Side Chains at the Interface of a Minibinder and TsaE

We start with an 87-residue minibinder modelled against TsaE, a tRNA threonylcarbamoyladenosine biosynthesis protein from Veillonellaceae.

Target sequence: MDEVNLTTHSEEETMAFGEWIGAHAVNDLFIALNGDLGTGKTHFVQGLAKGMGINDAVGSPTFMIMNYYEGVLPLKHFDFYRLGDEEDLYNIGWEEYSSGGVTVVEWADVFPALLPPESITVHIERINETMRHISLCWGKGAPESVVKEIIKYVACH

Starting binder sequence: SPKEYKRFLFKFIVKKRNANDLLRDIRKYFKGNYGIQIMVGADGPYTIVYVEVVAEVEKEGEDLRRVISFFERLAKKYDAEFYDLGQ

Here is the predicted structure of the unmutated complex.
Amino acid sequence: MDEVNLTTHSEEETMAFGEWIGAHAVNDLFIALNGDLGTGKTHFVQGLAKGMGINDAVGSPTFMIMNYYEGVLPLKHFDFYRLGDEEDLYNIGWEEYSSGGVTVVEWADVFPALLPPESITVHIERINETMRHISLCWGKGAPESVVKEIIKYVACH
Amino acid sequence: SPKEYKRFLFKFIVKKRNANDLLRDIRKYFKGNYGIQIMVGADGPYTIVYVEVVAEVEKEGEDLRRVISFFERLAKKYDAEFYDLGQ
């Protein structure tokens, strides 16, 4: 299990990191995104989508379980926080929607058994109003090309 | 010159047991093209599905009519309520 860490100093920097990852995303990239409310997970996902070339996203209701963005490389954004139980997830097609393209799951530690071995776990922790500590860890199943770009970004920032 | 786009919002209310098949059919229909966002939530025994379709202004009439016809067929197939919420 390998790990890197970085500090971001604004929401824009957190979004820029997400954007870097999105620009280098490959099929079957799976991101488990953890952190308390208000730590910037949404900014990270907004950046990720932008880096993937997904524009024109309409503001969705805040109570959605899953957002699917069609594209050359589809983005599937899940939020486990709002689920009552795991069955609700399977009733909306988790098995079909969780593979292929890029998957990002907020509050992924609610159902840790659902995380595949290729997942990259991202934890965002609040330092203060503008600063965040971001830790990323992964196992051998993670996409090597994406991991290389993450390491490169962290080394330069 | 830049192309102009409009966004159209649609809603399904479908029983949970039919939701997976409805969502699969939506994904298959729009694979590769229409600038689709699908948003899914739950409400008791129902799954709530919003679909946003982005259409190019010059082609919106023909494309939109085809999409609405497809959605109306899906609503009948899965015994779902269907709403055209507009822009």
């Amino acid at each position: 299990m390998d790990e890197v860490n970085l500090t971001t100093h604004s929401e824009e920097e957190t979004m820029a990191f997400g954007e870097w990852i999105g620009a280098h995303a490959v099929n079957d990239l799976f991101i488990a995104l953890n952190g308390d409310l208000g730590t910037g997970k949404t900014h990270f996902v907004q950046g990720l989508a932008k880096g993937m070339g997904i524009n024109d996203a309409v503001g969705s209701p805040t109570f959605m379980i899953m957002n699917y963005y069609e594209g050359v490389l589809p983005l599937k954004h899940f939020d486990f926080y709002r689920l009552g139980d795991e069955e609700d997830l399977y009733n909306i097609g988790w098995e079909e929607y969780s593979s292929g393209g890029v998957t990002v799951v907020e509050w992924a530690d609610v159902f840790p058994a659902l995380l595949p071995p290729e997942s990259i776990t991202v934890h965002i922790e609040r330092i203060n109003e503008t600063m965040r500590h971001i830790s990323l860890c992964w196992g051998k199943g993670a996409p090597e090309s994406v991991v290389k770009e993450i390491i490169k970004y962290v080394a330069c920032h | 010159s830049p192309k102009e786009y409009k966004r159209f919002l649609f809603k399904f209310i479908v029983k949970k047991r039919n939701a997976n098949d409805l969502l699969r059919d939506i994904r298959k229909y729009f694979k590769g093209n229409y600038g689709i966002q699908i948003m899914v939530g739950a409400d008791g025994p129902y799954t709530i599905v919003y679909v946003e379709v982005v259409a190019e202004v010059e082609k919106e009439g023909e494309d939109l009519r085809r999409v609405i016809s497809f959605f109306e067929r899906l609503a009948k197939k899965y015994d779902a309520e269907f709403y055209d919420l507009g822009q």

The binder's second strand pairs with a target strand, its Ile36, Ile38 and Val40 making backbone hydrogen bonds along the target's stretch from Ile65 to Glu70. Alongside, the binder's first helix meets target Asp88, Asn91, Ile92, Glu96 and Tyr97. Every structure and binding outcome here is a computer prediction, with nothing measured. Each candidate mutates the best design so far, and its mutations are kept only if predicted binding improves.

Binder Val40 rests against target Met66 and Ile92. Can you tell me whether V40L makes a weaker or a stronger binder? Weaker, the prediction says, so valine stays. The variant cannot be placed reliably, but the longer leucine may fit this spot less well, and it lacks valine's strand-favouring beta branch.

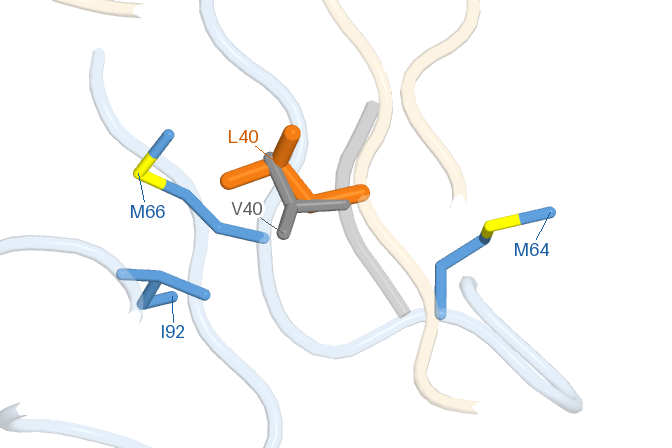
V40L beside target Met64, Met66 and Ile92, with the old side chain gray, the new one orange and target residues blue. The close-ups each come from a single predicted structure, whose polar contacts are dashed; only those that persist from model to model count as bonds in the text.

Binder Leu23 contacts target Ile92 and Tyr97, while the backbone of binder Gly32, in a loop, hydrogen-bonds to target Glu70. What's the verdict on L23A/G32D? Unfavourable, with far weaker predicted binding and no dependable pose. Alanine may give up hydrophobic contact, and aspartate may repel the glutamate, but we cannot divide the blame.

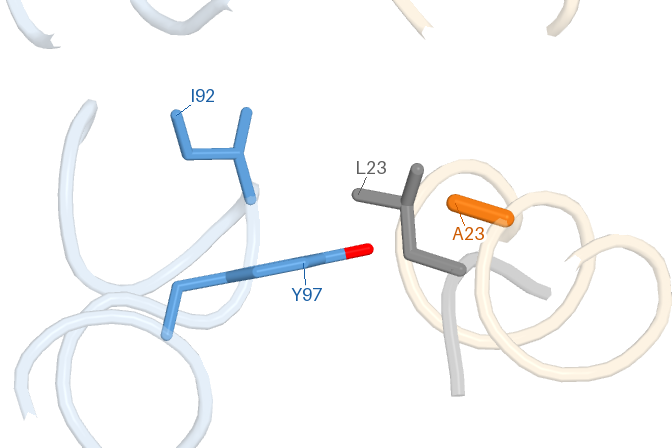
L23A with target Ile92 and Tyr97.

On the pairing strand, binder Met39 leans on target Met64. Would M39L be preferred over the best design so far? No; neither is predicted to bind better. Leucine touches target Pro61 and Asn67 instead, and binder Arg27 loses a hydrogen bond to target Tyr68. It looks like an even trade, and methionine stays.

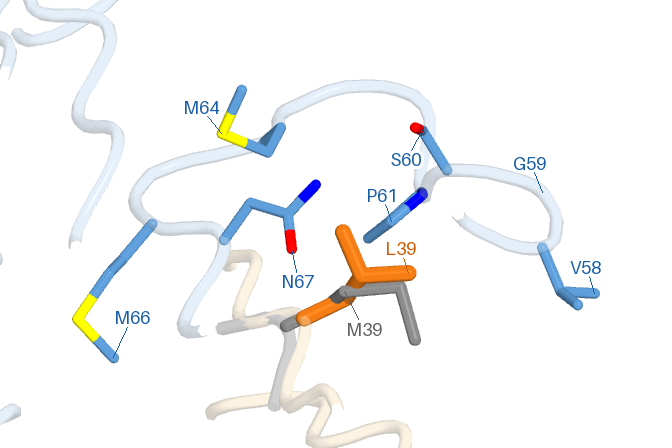
M39L among target Pro61, Met64, Asn67 and their neighbours.

Binder Ile38 meets target Tyr68 with both backbone and side chain. What do you predict I38K does to complex formation? It is predicted to be strongly disfavoured, and no convincing complex emerges. Burying a charge in the hydrophobic middle of the strand pairing is a likely cost.

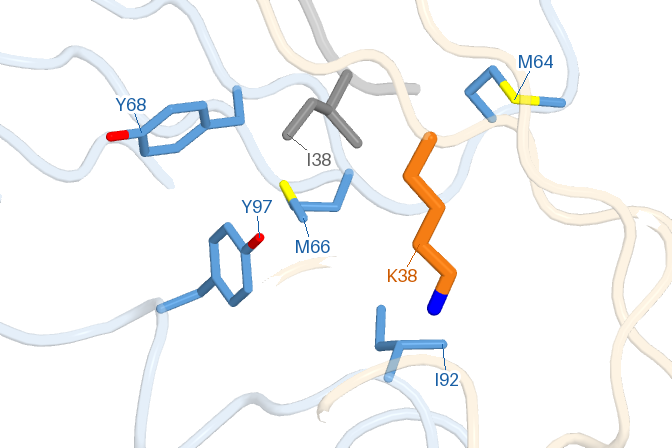
I38K laid onto the earlier design's pose, near target Met66, Tyr68, Ile92 and Tyr97.

Binder Arg27, on the helix, contacts target Tyr68 and Tyr97, hydrogen-bonds to Tyr68 and the Glu96 backbone, and lies near the target's positive Lys76. Binder Glu52, on the third strand, grazes target Asp56. Does R27V/E52I show enhanced affinity? Yes, predicted affinity is greatly enhanced, and both mutations carry forward.

Valine keeps contact with both tyrosines, and isoleucine reaches target Val58, as does binder Gln37. Binder Asn20 now touches target Ile92 and binder Arg24 forms a salt bridge with target Glu96, though binder Leu23 loses its backbone hydrogen bond to target Tyr97. Each mutation puts a hydrophobic group where a charge sat near a like charge, which plausibly helps, but neither is tested alone.

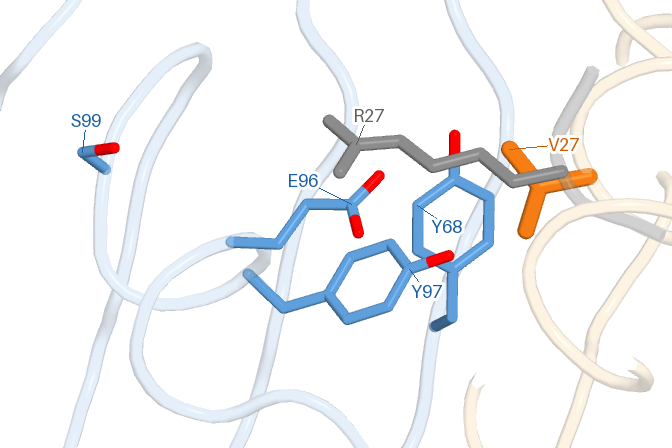
R27V with target Tyr68, Glu96, Tyr97 and Ser99.

Earlier in the helix, binder Lys16 forms a salt bridge with target Asp88 and touches Asn91. Does K16E improve binding, or is it a liability? It's a predicted liability. The asparagine contact survives, but glutamate sits close to the aspartate, presumably turning attraction into repulsion.

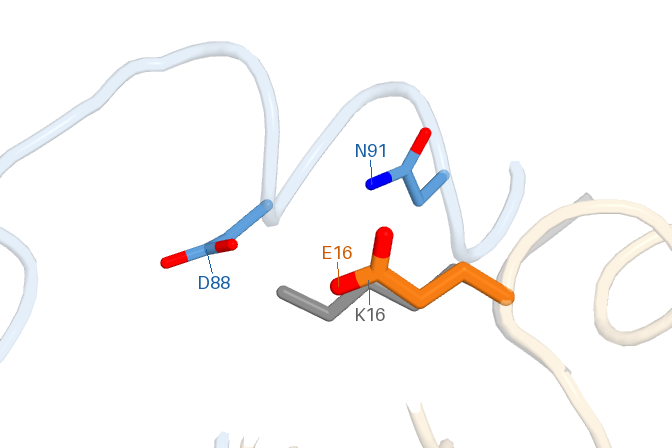
K16E with target Asp88 and Asn91.

Binder Gln37 touches target Val58 and Tyr69 and hydrogen-bonds to Asn67 and the Val58 backbone; next door, binder Ile38 holds target Tyr68. Would you say Q37W/I38W weakens or strengthens binding? It weakens predicted binding greatly, leaving no trustworthy pose. Two bulky rings may crowd the paired strands, though either alone could be responsible.

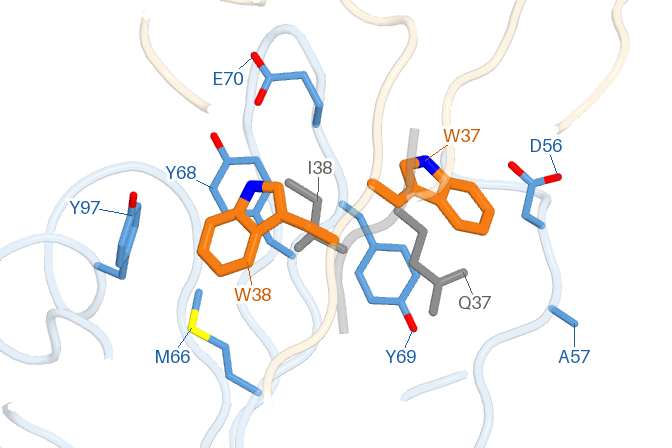
Q37W/I38W near target Met66, Tyr68, Tyr69 and Tyr97.

On the helix, binder Asn20 shares a backbone hydrogen bond with target Asn91 and touches Ile92, while binder Ile38 still lies against target Tyr68. How would you judge N20D/I38K? Unfavourable: predicted binding is far weaker, and the placement is uncertain. I38K was already very damaging alone, so it may explain this result, and we learn little about the aspartate.

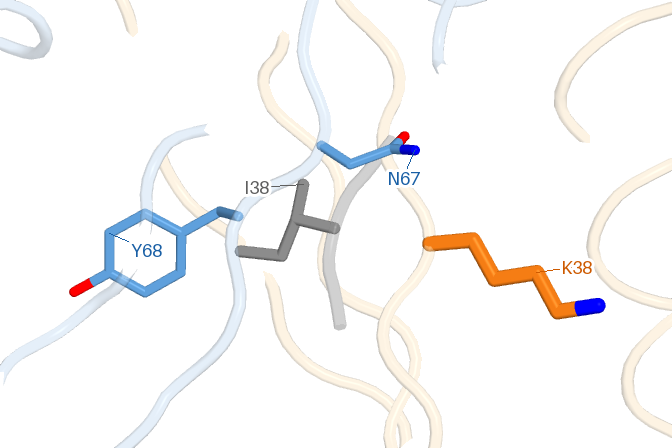
I38K with target Asn67 and Tyr68.

Binder Ala19, also on the helix, only brushes target Asn91. Would we prefer A19K for engaging the target? No, the best design so far is predicted to bind far better. There is no reliable pose to explain why, though a long, charged side chain may lack room where the helix approaches the target.

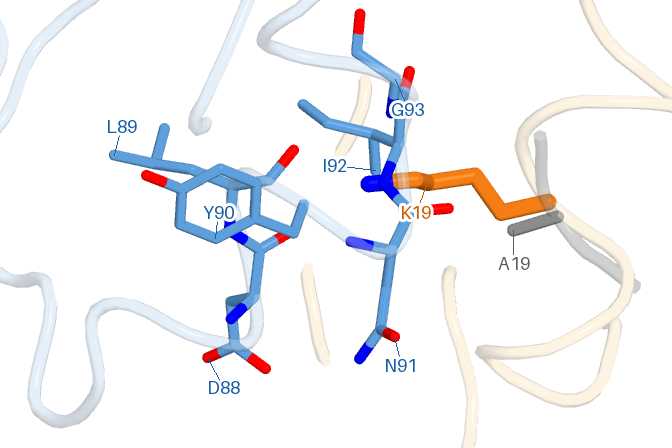
A19K laid onto the earlier design's pose, beside target Asp88 through Gly93.

From a binder loop, Tyr34 lies across target Glu70, Gly71 and Val72. What does Y34K do to complex formation? It is predicted to leave it about the same, so tyrosine stays. Lysine only skims those three residues, suggesting that the ring's contacts contribute little.

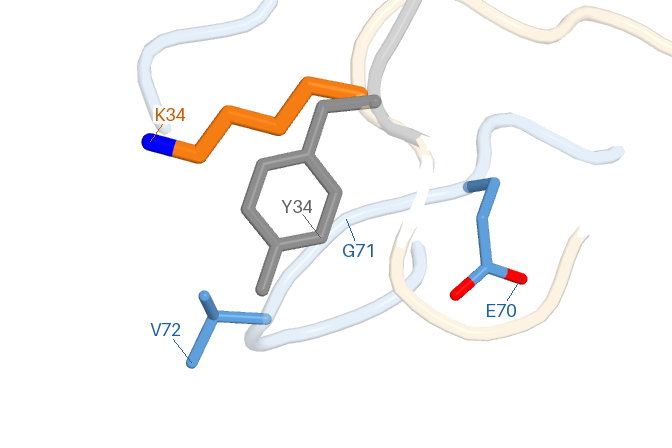
Y34K with target Glu70, Gly71 and Val72.

Binder Ile36 pairs its backbone with that of target Glu70. Does I36M enhance affinity over the best design so far? Yes, predicted affinity is enhanced, and we keep it. Methionine preserves the backbone bond and adds packing against target Tyr68 and Glu70, probably through its longer, flexible reach. Meanwhile, binder Leu23 shifts from target Tyr97 to Ile92, and binder Arg7 loses its contact and salt bridge with target Asp56.

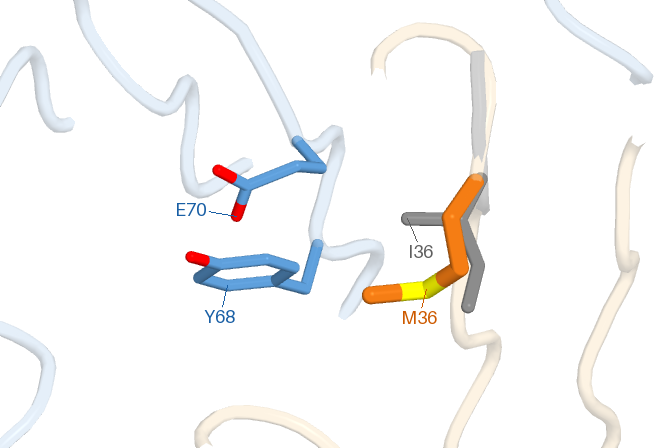
I36M with target Tyr68 and Glu70.

Return to binder Tyr34, still covering target Glu70, Gly71 and Val72. Is Y34P a help or a liability? Neither; it's predicted to be neutral, and is not kept. Proline scarcely reaches target Glu70 and Gly71, while binder Arg7 regains contact with target Asp56. Again the aromatic ring seems dispensable.

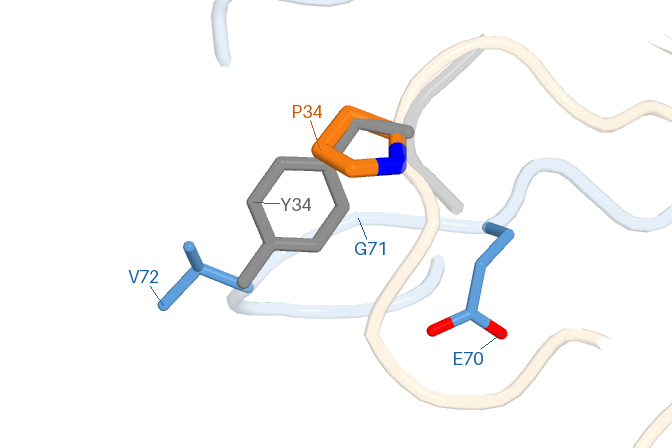
Y34P with target Glu70, Gly71 and Val72.

Binder Met36 now sits against target Tyr68 and Glu70. Might you tell me whether M36L gives a weaker or a stronger binder? A far weaker one, in the prediction. Leucine keeps both contacts and the backbone bond, and binder Leu23 regains target Tyr97, but binder Tyr34 loses its packing on target Glu70 through Val72. Since that tyrosine seems dispensable, the contacts do not explain so large a drop. Methionine's unbranched shape may matter.

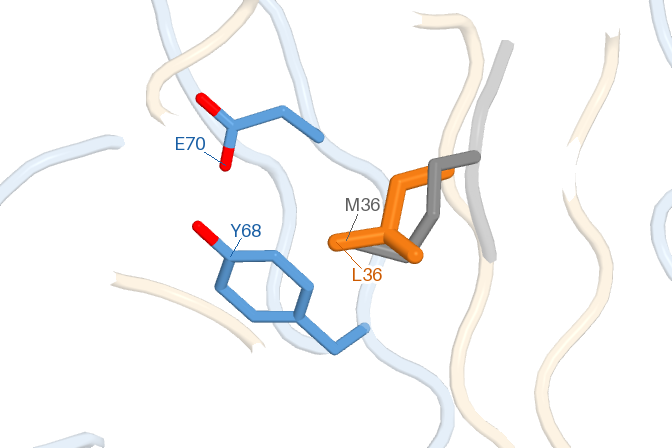
M36L with target Tyr68 and Glu70.

With binder Tyr34 on target Glu70 through Val72, and binder Met39 on target Met64, what's the verdict on Y34N/M39N? Neutral: predicted binding is essentially unchanged, and neither mutation is kept. Binder Asn34 touches target Gly71. Binder Asn39 touches target Pro61 and hydrogen-bonds to target Asn67, which loses its bond to binder Gln37, so one polar contact may simply replace another.

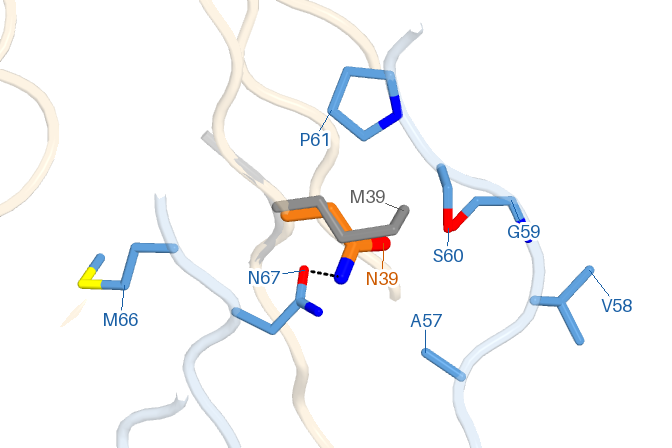
M39N among target Val58, Ser60, Pro61 and Asn67.

In the current model, binder Arg24 reaches from the helix to make only glancing contact with target Glu96 and Tyr97. Would R24G be preferred? No; neither version is expected to bind better, so arginine stays. Glycine's backbone hydrogen-bonds to target Tyr97, and binder Asn20 gains a hydrogen bond to target Glu96. The arginine's salt bridge, which comes and goes between models, appears to be inessential.

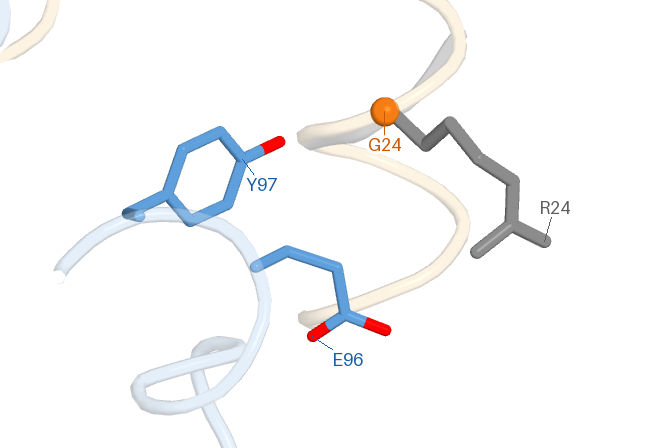
R24G with target Glu96 and Tyr97.

Binder Asn20 still has its backbone bond to target Asn91 and its contact with Ile92. How do you expect N20K to affect complex formation? It is predicted to be favoured, and the lysine carries forward. Both interactions remain, packing extends to target Gly93, and binder Met39 picks up target Ser60. The longer side chain probably covers more surface, and its charge may suit this acidic region, although it makes no salt bridge.

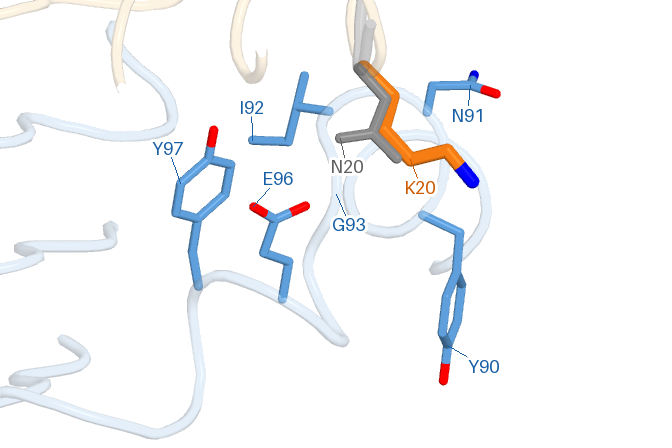
N20K near target Asn91, Ile92, Gly93 and Glu96.

Farther along the pairing strand, binder Ala42 is just within reach of target Phe63 and Ile65. Does A42Q show enhanced affinity? No, predicted affinity is comparable, and alanine stays. Glutamine touches target Ile65 and Asp88 and hydrogen-bonds to the latter, while binder Met39 lets go of target Ser60. The new bond may only repay the cost of taking polar groups out of water.

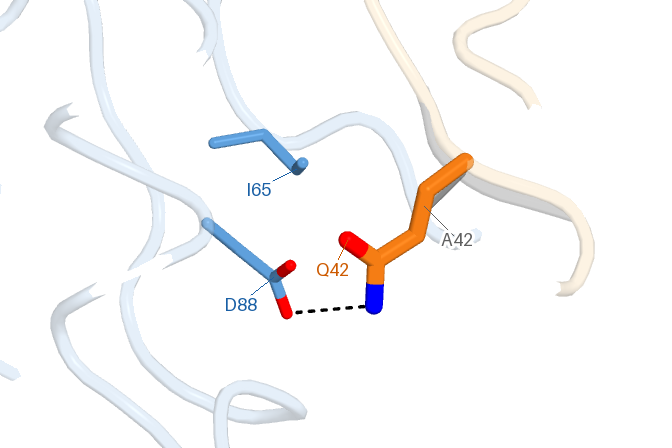
A42Q with target Ile65 and Asp88.

Binder Leu23 nestles against target Ile92 and Tyr97. Does L23G improve binding, or is it a liability? It's a liability in the prediction. Glycine hardly reaches the tyrosine; elsewhere, binder Tyr50 gains target Phe63 and binder Met39 loses target Ser60. Lost hydrophobic packing is the likely cause, perhaps along with a looser helix.

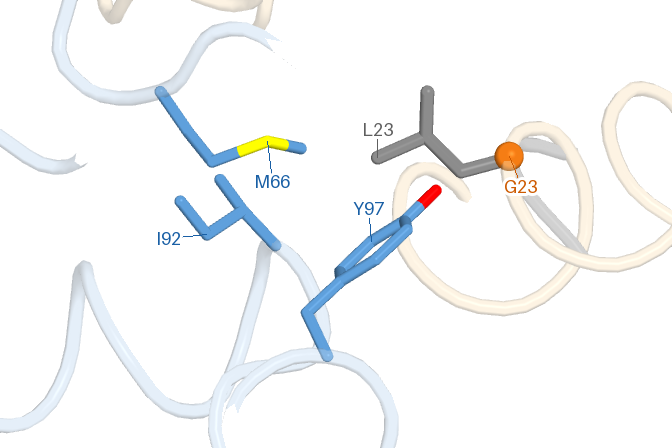
L23G with target Met66, Ile92 and Tyr97.

The best design in this series carries N20K/R27V/I36M/E52I. It is predicted to bind far better than the start, and its interface is modelled with confidence.

Its sequence: SPKEYKRFLFKFIVKKRNAKDLLRDIVKYFKGNYGMQIMVGADGPYTIVYVIVVAEVEKEGEDLRRVISFFERLAKKYDAEFYDLGQ

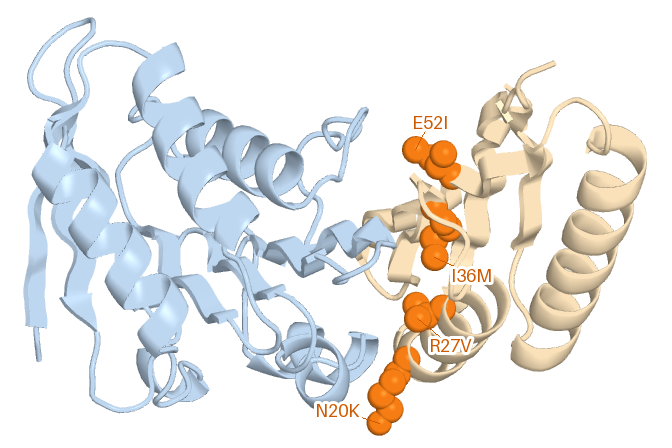
The whole final complex, with the target pale blue, the binder pale orange and side chains that differ from the start as orange spheres.

So what does this target want from a binder? The predictions favour a strand paired with target Ile65 through Glu70, carrying hydrophobic side chains of particular shapes: methionine at binder position 36, isoleucine at 38 and valine at 40. Beside it, they favour a helix whose Leu23 covers target Ile92 and Tyr97, with one lysine at 16 facing target Asp88 and another at 20 lying over target Ile92 and Gly93. Binder Val27 and Ile52 are favoured as a pair, the first against target Tyr68 and Tyr97 and the second against target Val58.

Binder positions 24, 34, 39 and 42 tolerate the substitutions tried, without predicted gain. The predictions argue against lysine at 19 or 38, glutamate at 16, glycine at 23 and leucine at 36 or 40, as well as the combinations L23A/G32D and Q37W/I38W. Along the pairing strand, even a swap between similar hydrophobic residues can cost predicted binding, so shape deserves as much attention as polarity.